Biochemist: The target is an HCP-like protein from Diversispora epigaea, possibly just one domain, and the binder is a nanobody.

Target: MENKNKTINIEEEEFSEGGSSDGQYNLGCCYENGLGTTKDEGKAFQWYLKSAEGGNLKGQFKLGTFYFSGIGIIKDEEKAIQYYMKSAEGGHLNGQFFLGCCYHYGIGTIENEEKAFQWYLKSAEGGSQLG

Starting design: QVQLVESGGGLVQAGGSLRLSCAASESISSFNAMGWFRQAPGPEREFVATIRIANGNTYYRNSVKGRFTISRDNAKNTVYLQMNNMKPEDTAVYYCAAGNTNYLIVPGEFDYWGQGTQVTVSS

Backbone model:
Amino acid sequence: MENKNKTINIEEEEFSEGGSSDGQYNLGCCYENGLGTTKDEGKAFQWYLKSAEGGNLKGQFKLGTFYFSGIGIIKDEEKAIQYYMKSAEGGHLNGQFFLGCCYHYGIGTIENEEKAFQWYLKSAEGGSQLG
Amino acid sequence: QVQLVESGGGLVQAGGSLRLSCAASESISSFNAMGWFRQAPGPEREFVATIRIANGNTYYRNSVKGRFTISRDNAKNTVYLQMNNMKPEDTAVYYCAAGNTNYLIVPGEFDYWGQGTQVTVSS
Repeated sequence: MENKNKTINIEEEEFSEGGSSDGQYNLGCCYENGLGTTKDEGKAFQWYLKSAEGGNLKGQFKLGTFYFSGIGIIKDEEKAIQYYMKSAEGGHLNGQFFLGCCYHYGIGTIENEEKAFQWYLKSAEGGSQLG
Repeated sequence: QVQLVESGGGLVQAGGSLRLSCAASESISSFNAMGWFRQAPGPEREFVATIRIANGNTYYRNSVKGRFTISRDNAKNTVYLQMNNMKPEDTAVYYCAAGNTNYLIVPGEFDYWGQGTQVTVSS
């Protein structure tokens, strides 16, 4: 999809509901990194949100990170772990690693070394580069 | 070259307090994240506390919430870790780290590291 405007009004974009979640993820990356547009963390968050709601595992992982770090949104550890969990359960390796971290350090959840180990193991067996 | 220099470690009795300082050789505004990791006897440095420099948001492992406070002084290019009500489990080498990462709890995402300062909590 061609973006003819440096700023995209997400509430007005009909293709966001009928567009691919991969395309929505890619737009998030463009706004996050200023690729072909001015860097805009708030818009990056909105596009990652649409991608994540469309089931894109990378979008779910990015949304978890944005909620955890307060990028483009007020930080929220409970929502961060929820999105990391969605990404992890779908098989995203870095989502699995970060879900392991959430259990390991008690981020948005009660510390649980057994769950942390199991998620770290799944991530490591799949070759996560973060962990 | 970025250098990070920790100070303030030492021996403390359980229940006591220490304050760690990490002085950066450059403006800390050049990083989006700084923080503290620790290594007890064992294989890996573990997340303790980090701060996102731009917005001041702080992040803590749960076992130190309410006892440890990370803060910064931009004018001194320094990040602090105030450690209160210390427990023997807090015994470790504490490392200051800085980087341009959104993954604030992953040691491998931080590009710059101090040499570490020993903190020992006697029971």

How does the nanobody sit?

Structural biologist: Structures and outcomes here are all computed, not measured. Numbering runs sequentially along each chain, without an antibody scheme. Binder CDR3 residues Y103, I105 and V106 cover a largely hydrophobic helical surface that includes target F61, F68, F97 and F98. In CDR2, R52 pairs with target E41, and Y59 lies against target F68, S69 and K75. The framework gathers around target Y105.

Biochemist: The first round is I105->L. The binder's isoleucine packs against target F68, F98, C101 and I107. What happens?

Structural biologist: The calculation is indifferent, so the starting design remains the reference. Leucine keeps only F68, while binder R52 picks up target S69 and binder L104 picks up target F68, which may compensate.

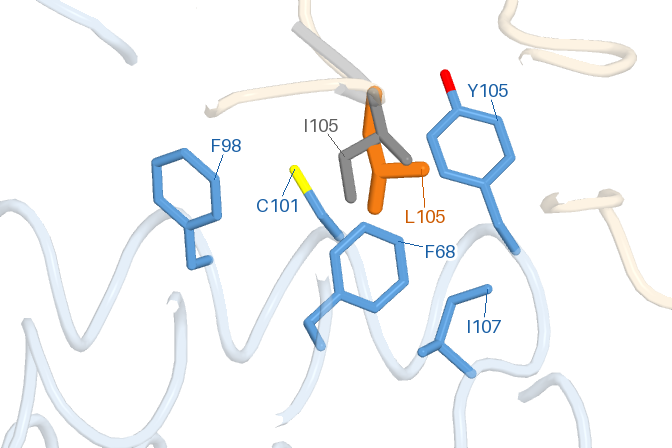
I105->L near target F68, F98 and C101, with the old side chain gray, the new one orange and target residues blue. Here and below, any dashes link polar atoms that lie close in one sampled model; a bond that most other predictions lack is treated as absent in the text.

Biochemist: What about R52->N in CDR2? The arginine forms a salt bridge with target E41 and rests on I71.

Structural biologist: It is disfavored by the calculation, and no reliable pose emerges. Asparagine is short and neutral, so it probably cannot replace the bridge.

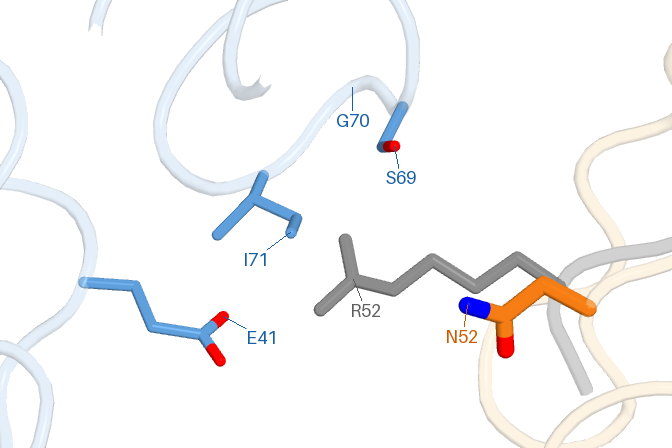
R52->N with target E41 and I71.

Biochemist: And I105->V, trimming the side chain that meets target F68, F98, C101 and I107?

Structural biologist: That comes out about even, and isoleucine stays. Valine touches target F68, C101 and Y105. Similar aliphatic residues appear interchangeable here, each retaining F68.

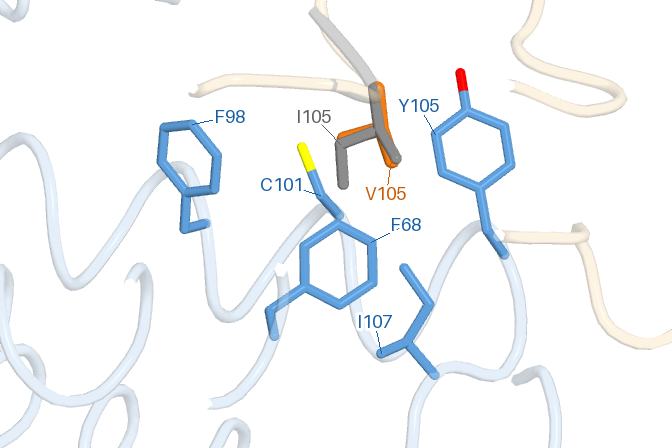
I105->V with target F68, C101 and Y105.

Biochemist: R52->Q puts a longer amide in place of the arginine that contacts target E41 and I71. How does it fare?

Structural biologist: The calculation strongly disfavors it and cannot place the binder with confidence. Extra length without positive charge seems insufficient opposite a glutamate.

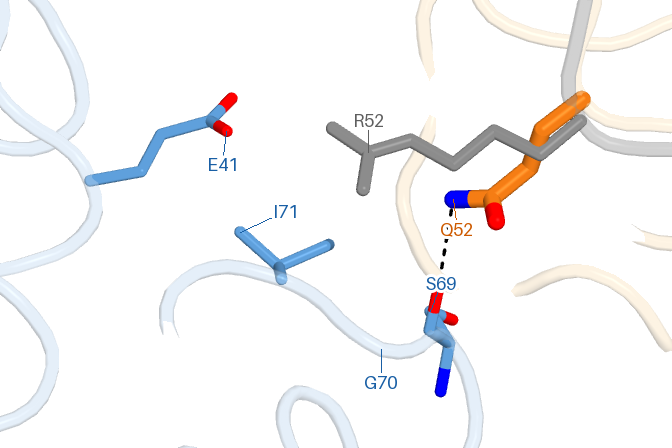
R52->Q with target E41 and I71.

Biochemist: Next is Y103->L in CDR3, where the ring lies on target F61, T65 and F98.

Structural biologist: It is neither favored nor disfavored, and tyrosine is retained. Leucine holds only F98. Binder N102 loses its hydrogen bond to target E32, and binder I105 leaves target I107. Hydrophobic contact with F98 may be enough, though these losses would suggest some cost.

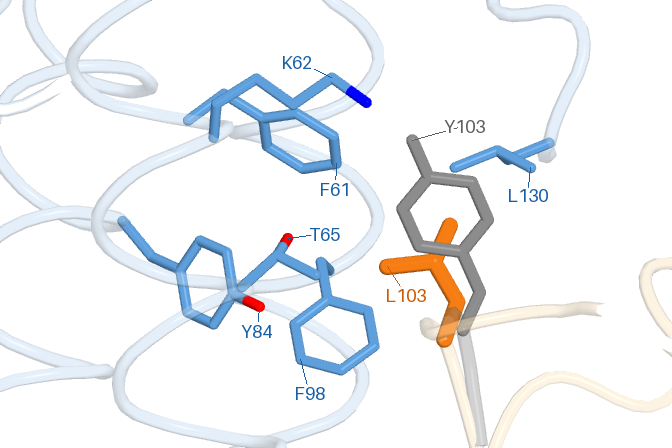
Y103->L with target F61, T65 and F98.

Biochemist: What of N55->L? This CDR2 asparagine only grazes target S69 and G70.

Structural biologist: The calculation disfavors it, leaving the pose uncertain. Such light contacts explain little. Perhaps asparagine supports the loop's turn, or suits an exposed position better than leucine does.

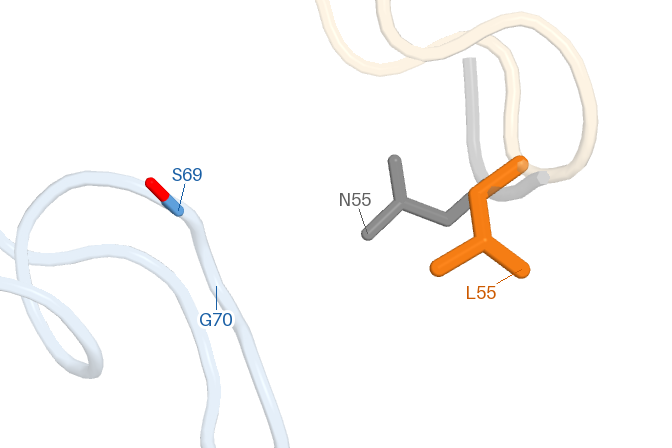
N55->L with target S69 and G70.

Biochemist: Binder N57 also just brushes target S69 and G70. What does N57->E do?

Structural biologist: It leaves the prediction essentially unchanged and is not carried forward. Glutamate packs against target K75 and forms a salt bridge with it, while binder R52 gains a hydrogen bond to the target's S69 backbone. The cost of stripping water from the charges may cancel the benefit.

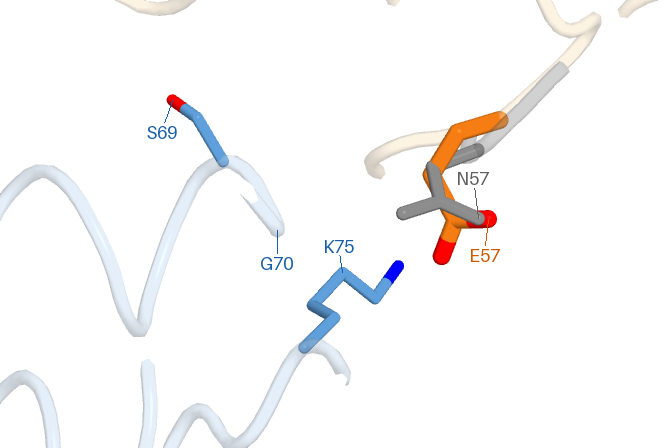
N57->E with target S69, G70 and K75.

Biochemist: Y103->D swaps the ring on target F61, T65 and F98 for an acid. The result?

Structural biologist: Strongly disfavored by the calculation, with no dependable pose. A short carboxylate presumably covers the phenylalanines poorly and is costly to bury.

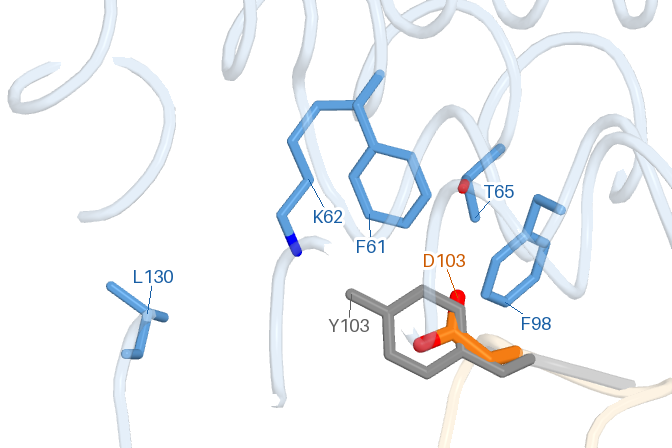
Y103->D with target F61, T65 and F98.

Biochemist: And the opposite charge, Y103->R, replacing the tyrosine against those same target residues?

Structural biologist: The calculation strongly disfavors that too, and the placement is again unreliable. Since leucine is tolerated, this patch seems to want a hydrophobic partner and to reject either charge.

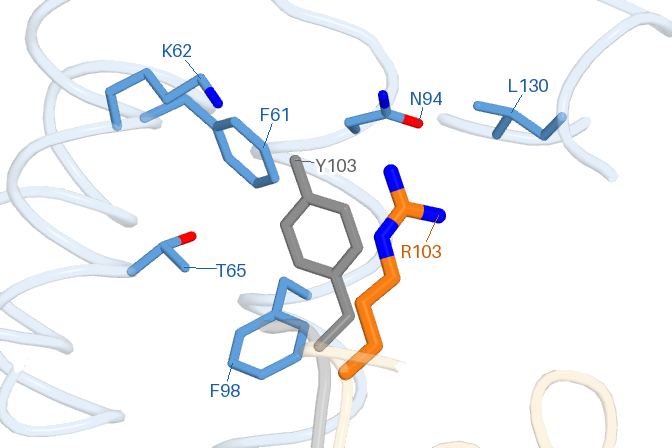
Y103->R with target F61, K62 and F98.

Biochemist: This round combines R52->K/Y103->V. The arginine contacts target E41 and I71, and the tyrosine target F61, T65 and F98.

Structural biologist: Together they are heavily disfavored, and no trustworthy pose results. Lysine keeps the charge but lacks arginine's broad hydrogen-bonding head, and valine may be too short for the patch. Either or both could be responsible.

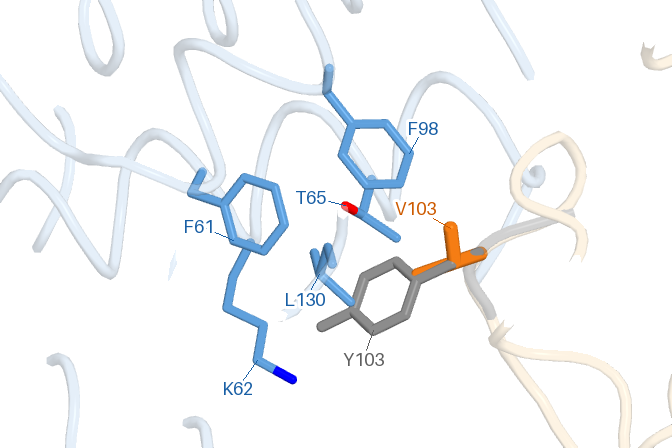
Y103->V with target F61, T65 and F98, the variant laid onto the earlier design's pose.

Biochemist: How about I53->W? That CDR2 isoleucine makes no lasting contact with the target.

Structural biologist: It is favored by the calculation and becomes the reference. Tryptophan makes no lasting contact either, so the interface offers no direct explanation. It might steady the loop that carries R52.

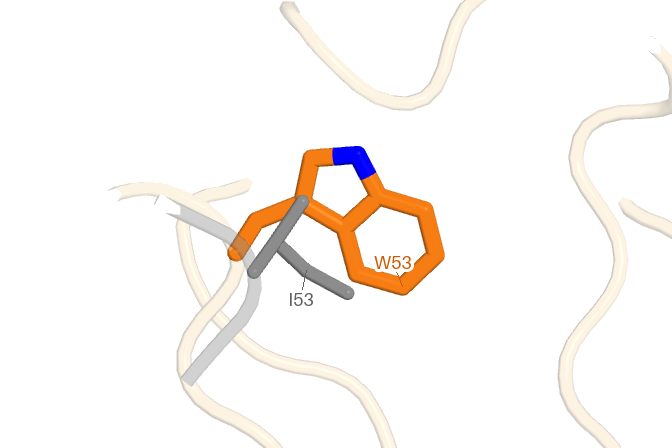
I53->W, with no target residue close enough to be drawn.

Biochemist: On that background comes I105->W/E109->I. Binder I105 sits on target F68, F98, C101 and I107, while E109 has no stable partner on the target.

Structural biologist: The calculation disfavors the pair. Tryptophan keeps those contacts and adds target Y84, and the new isoleucine reaches target L130, but binder Y103 loses a hydrogen bond it makes to target K62 in this reference. Added bulk may shift CDR3, or removing the glutamate may hurt; the edits cannot be separated.

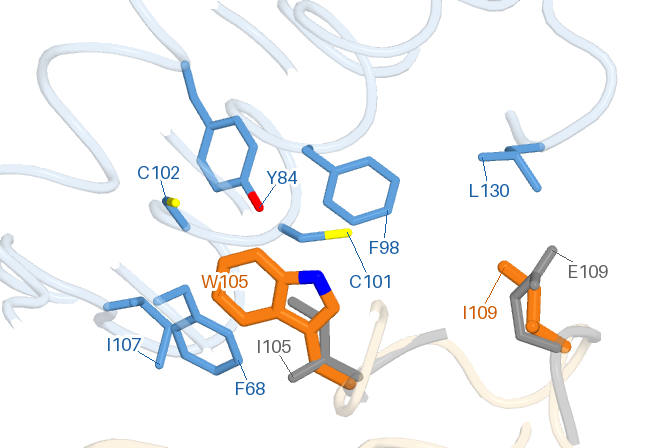
I105->W/E109->I with target F68, Y84, F98 and L130.

Biochemist: Y59->F removes a hydroxyl. The binder's tyrosine packs against target F68, S69 and K75 and hydrogen-bonds to the S69 backbone. What follows?

Structural biologist: It is disfavored by the calculation. The ring keeps its packing, but the hydrogen bond disappears and binder R52 loses touch with target I71. This spot probably prefers a side chain with a polar group.

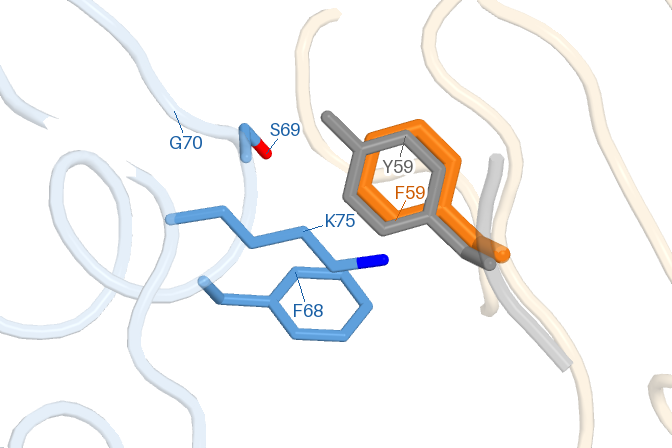
Y59->F with target F68, S69 and K75.

Biochemist: Then Y103->I/L104->A. The tyrosine covers target F61, T65 and F98 and bonds to K62, and the leucine skims target F68 and S69.

Structural biologist: The calculation disfavors this combination. Isoleucine keeps T65 and F98, and alanine hardly meets F68. Binder R52 loses its bridge to target E41, binder E46 leaves target H104, and binder I105 leaves target C101. Shrinking both neighbors may unsettle the whole pose, though neither can be blamed alone.

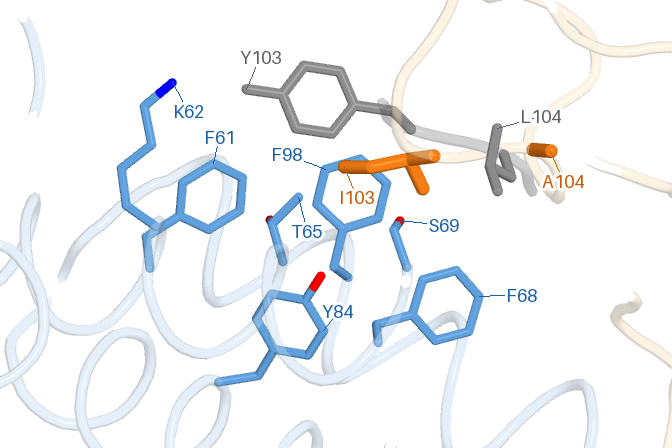
Y103->I/L104->A with target T65, F68 and F98.

Biochemist: What does I105->L do with W53 present? Isoleucine still contacts target F68, F98, C101 and I107.

Structural biologist: Once more the calculation has no real preference, and the reference stands. Leucine touches only F68, suggesting that the other contacts are dispensable.

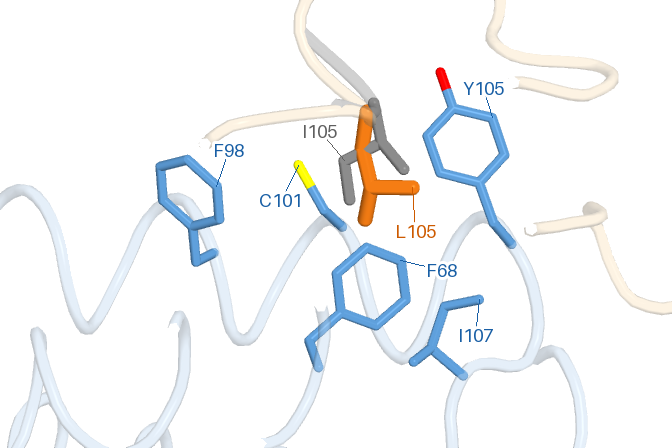
I105->L with target F68, F98 and I107.

Biochemist: And Y59->S, replacing the tyrosine that lies on target F68, S69 and K75 and bonds to the S69 backbone?

Structural biologist: The calculation favors it, so S59 joins W53 in the reference. Serine still touches F68 and now hydrogen-bonds to K75. Binder T58 gives up its backbone bond to that lysine, and binder R52 gains contact with target S69. Set beside phenylalanine, this suggests that a hydroxyl with a partner matters more than the ring.

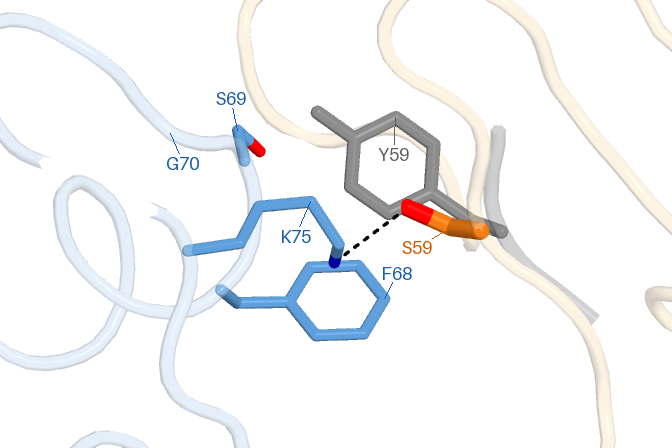
Y59->S with target F68, S69 and K75.

Biochemist: Next, G56->D/I105->L. The CDR2 glycine has no persistent target contact, and the isoleucine meets target F68, F98, C101 and I107.

Structural biologist: This pair is favored by the calculation and carried into the reference. Aspartate finds no persistent partner, and leucine touches only F68, so the contacts do not account for the gain. Leucine's earlier neutrality hints at D56, perhaps acting on loop shape, but neither edit is isolated on this background.

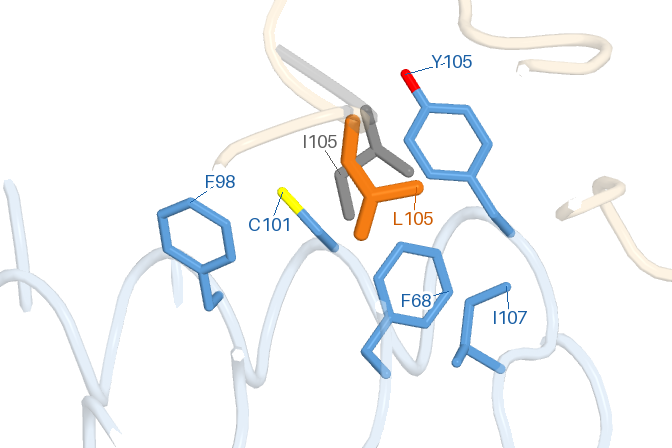
I105->L with target F68, F98 and C101.

Biochemist: What about R52->D, reversing the charge of the residue that bridges to target E41 and rests on I71?

Structural biologist: It is strongly disfavored by the calculation. Aspartate only grazes target S69. Hydrogen bonds also vanish from binder N57 to the target's G70 backbone, binder N102 to target E32, and binder Y103 to target K62. Losing the bridge and facing E41 with a like charge probably loosens both loops.

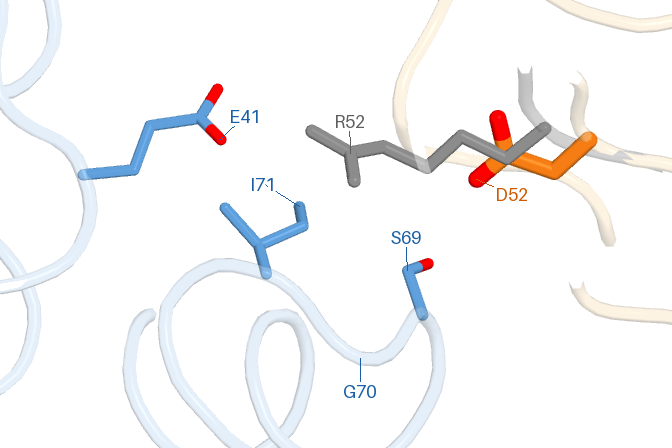
R52->D with target E41, S69 and I71.

Biochemist: Which design is best overall?

Structural biologist: The one carrying I53->W/G56->D/Y59->S/I105->L. The calculation strongly favors it over the start, and its interface is confidently predicted.

Final design: QVQLVESGGGLVQAGGSLRLSCAASESISSFNAMGWFRQAPGPEREFVATIRWANDNTSYRNSVKGRFTISRDNAKNTVYLQMNNMKPEDTAVYYCAAGNTNYLLVPGEFDYWGQGTQVTVSS

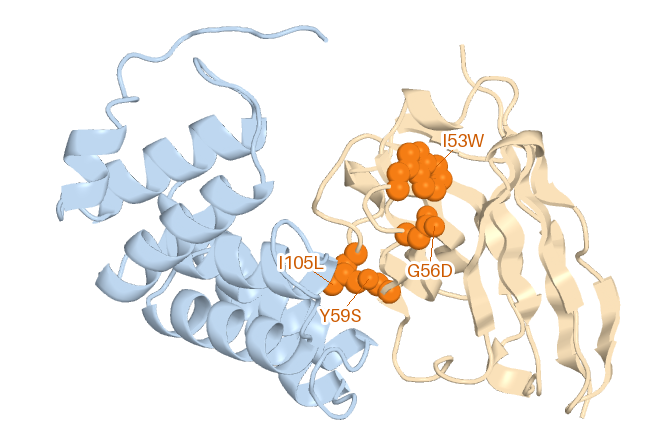
The whole final complex, with the target pale blue, the binder pale orange and side chains that differ from the start as orange spheres.

Biochemist: So what does this target want from a binder?

Structural biologist: The predictions favor arginine at binder position 52, facing target E41 and I71, and a sizable hydrophobic side chain at 103 over target F98, either tyrosine or leucine. At 105, a modest aliphatic residue against target F68 is enough. At 59 they favor serine, offering its hydroxyl to target K75. W53 helps without steady target contact, and D56 may too.

Other binder contacts persist but are untested by edits: E46, F47, R61 and N62 around target Y105, K65 with target E77, N102 with target E32 and S69, and V106 on target F98.

The predictions argue against amides or an acid at 52, either charge at 103, leucine at 55 and phenylalanine at 59. Nor do they reward extra contacts as such, since neither the added salt bridge at 57 nor the wider packing at 105 and 109 brings a computed gain.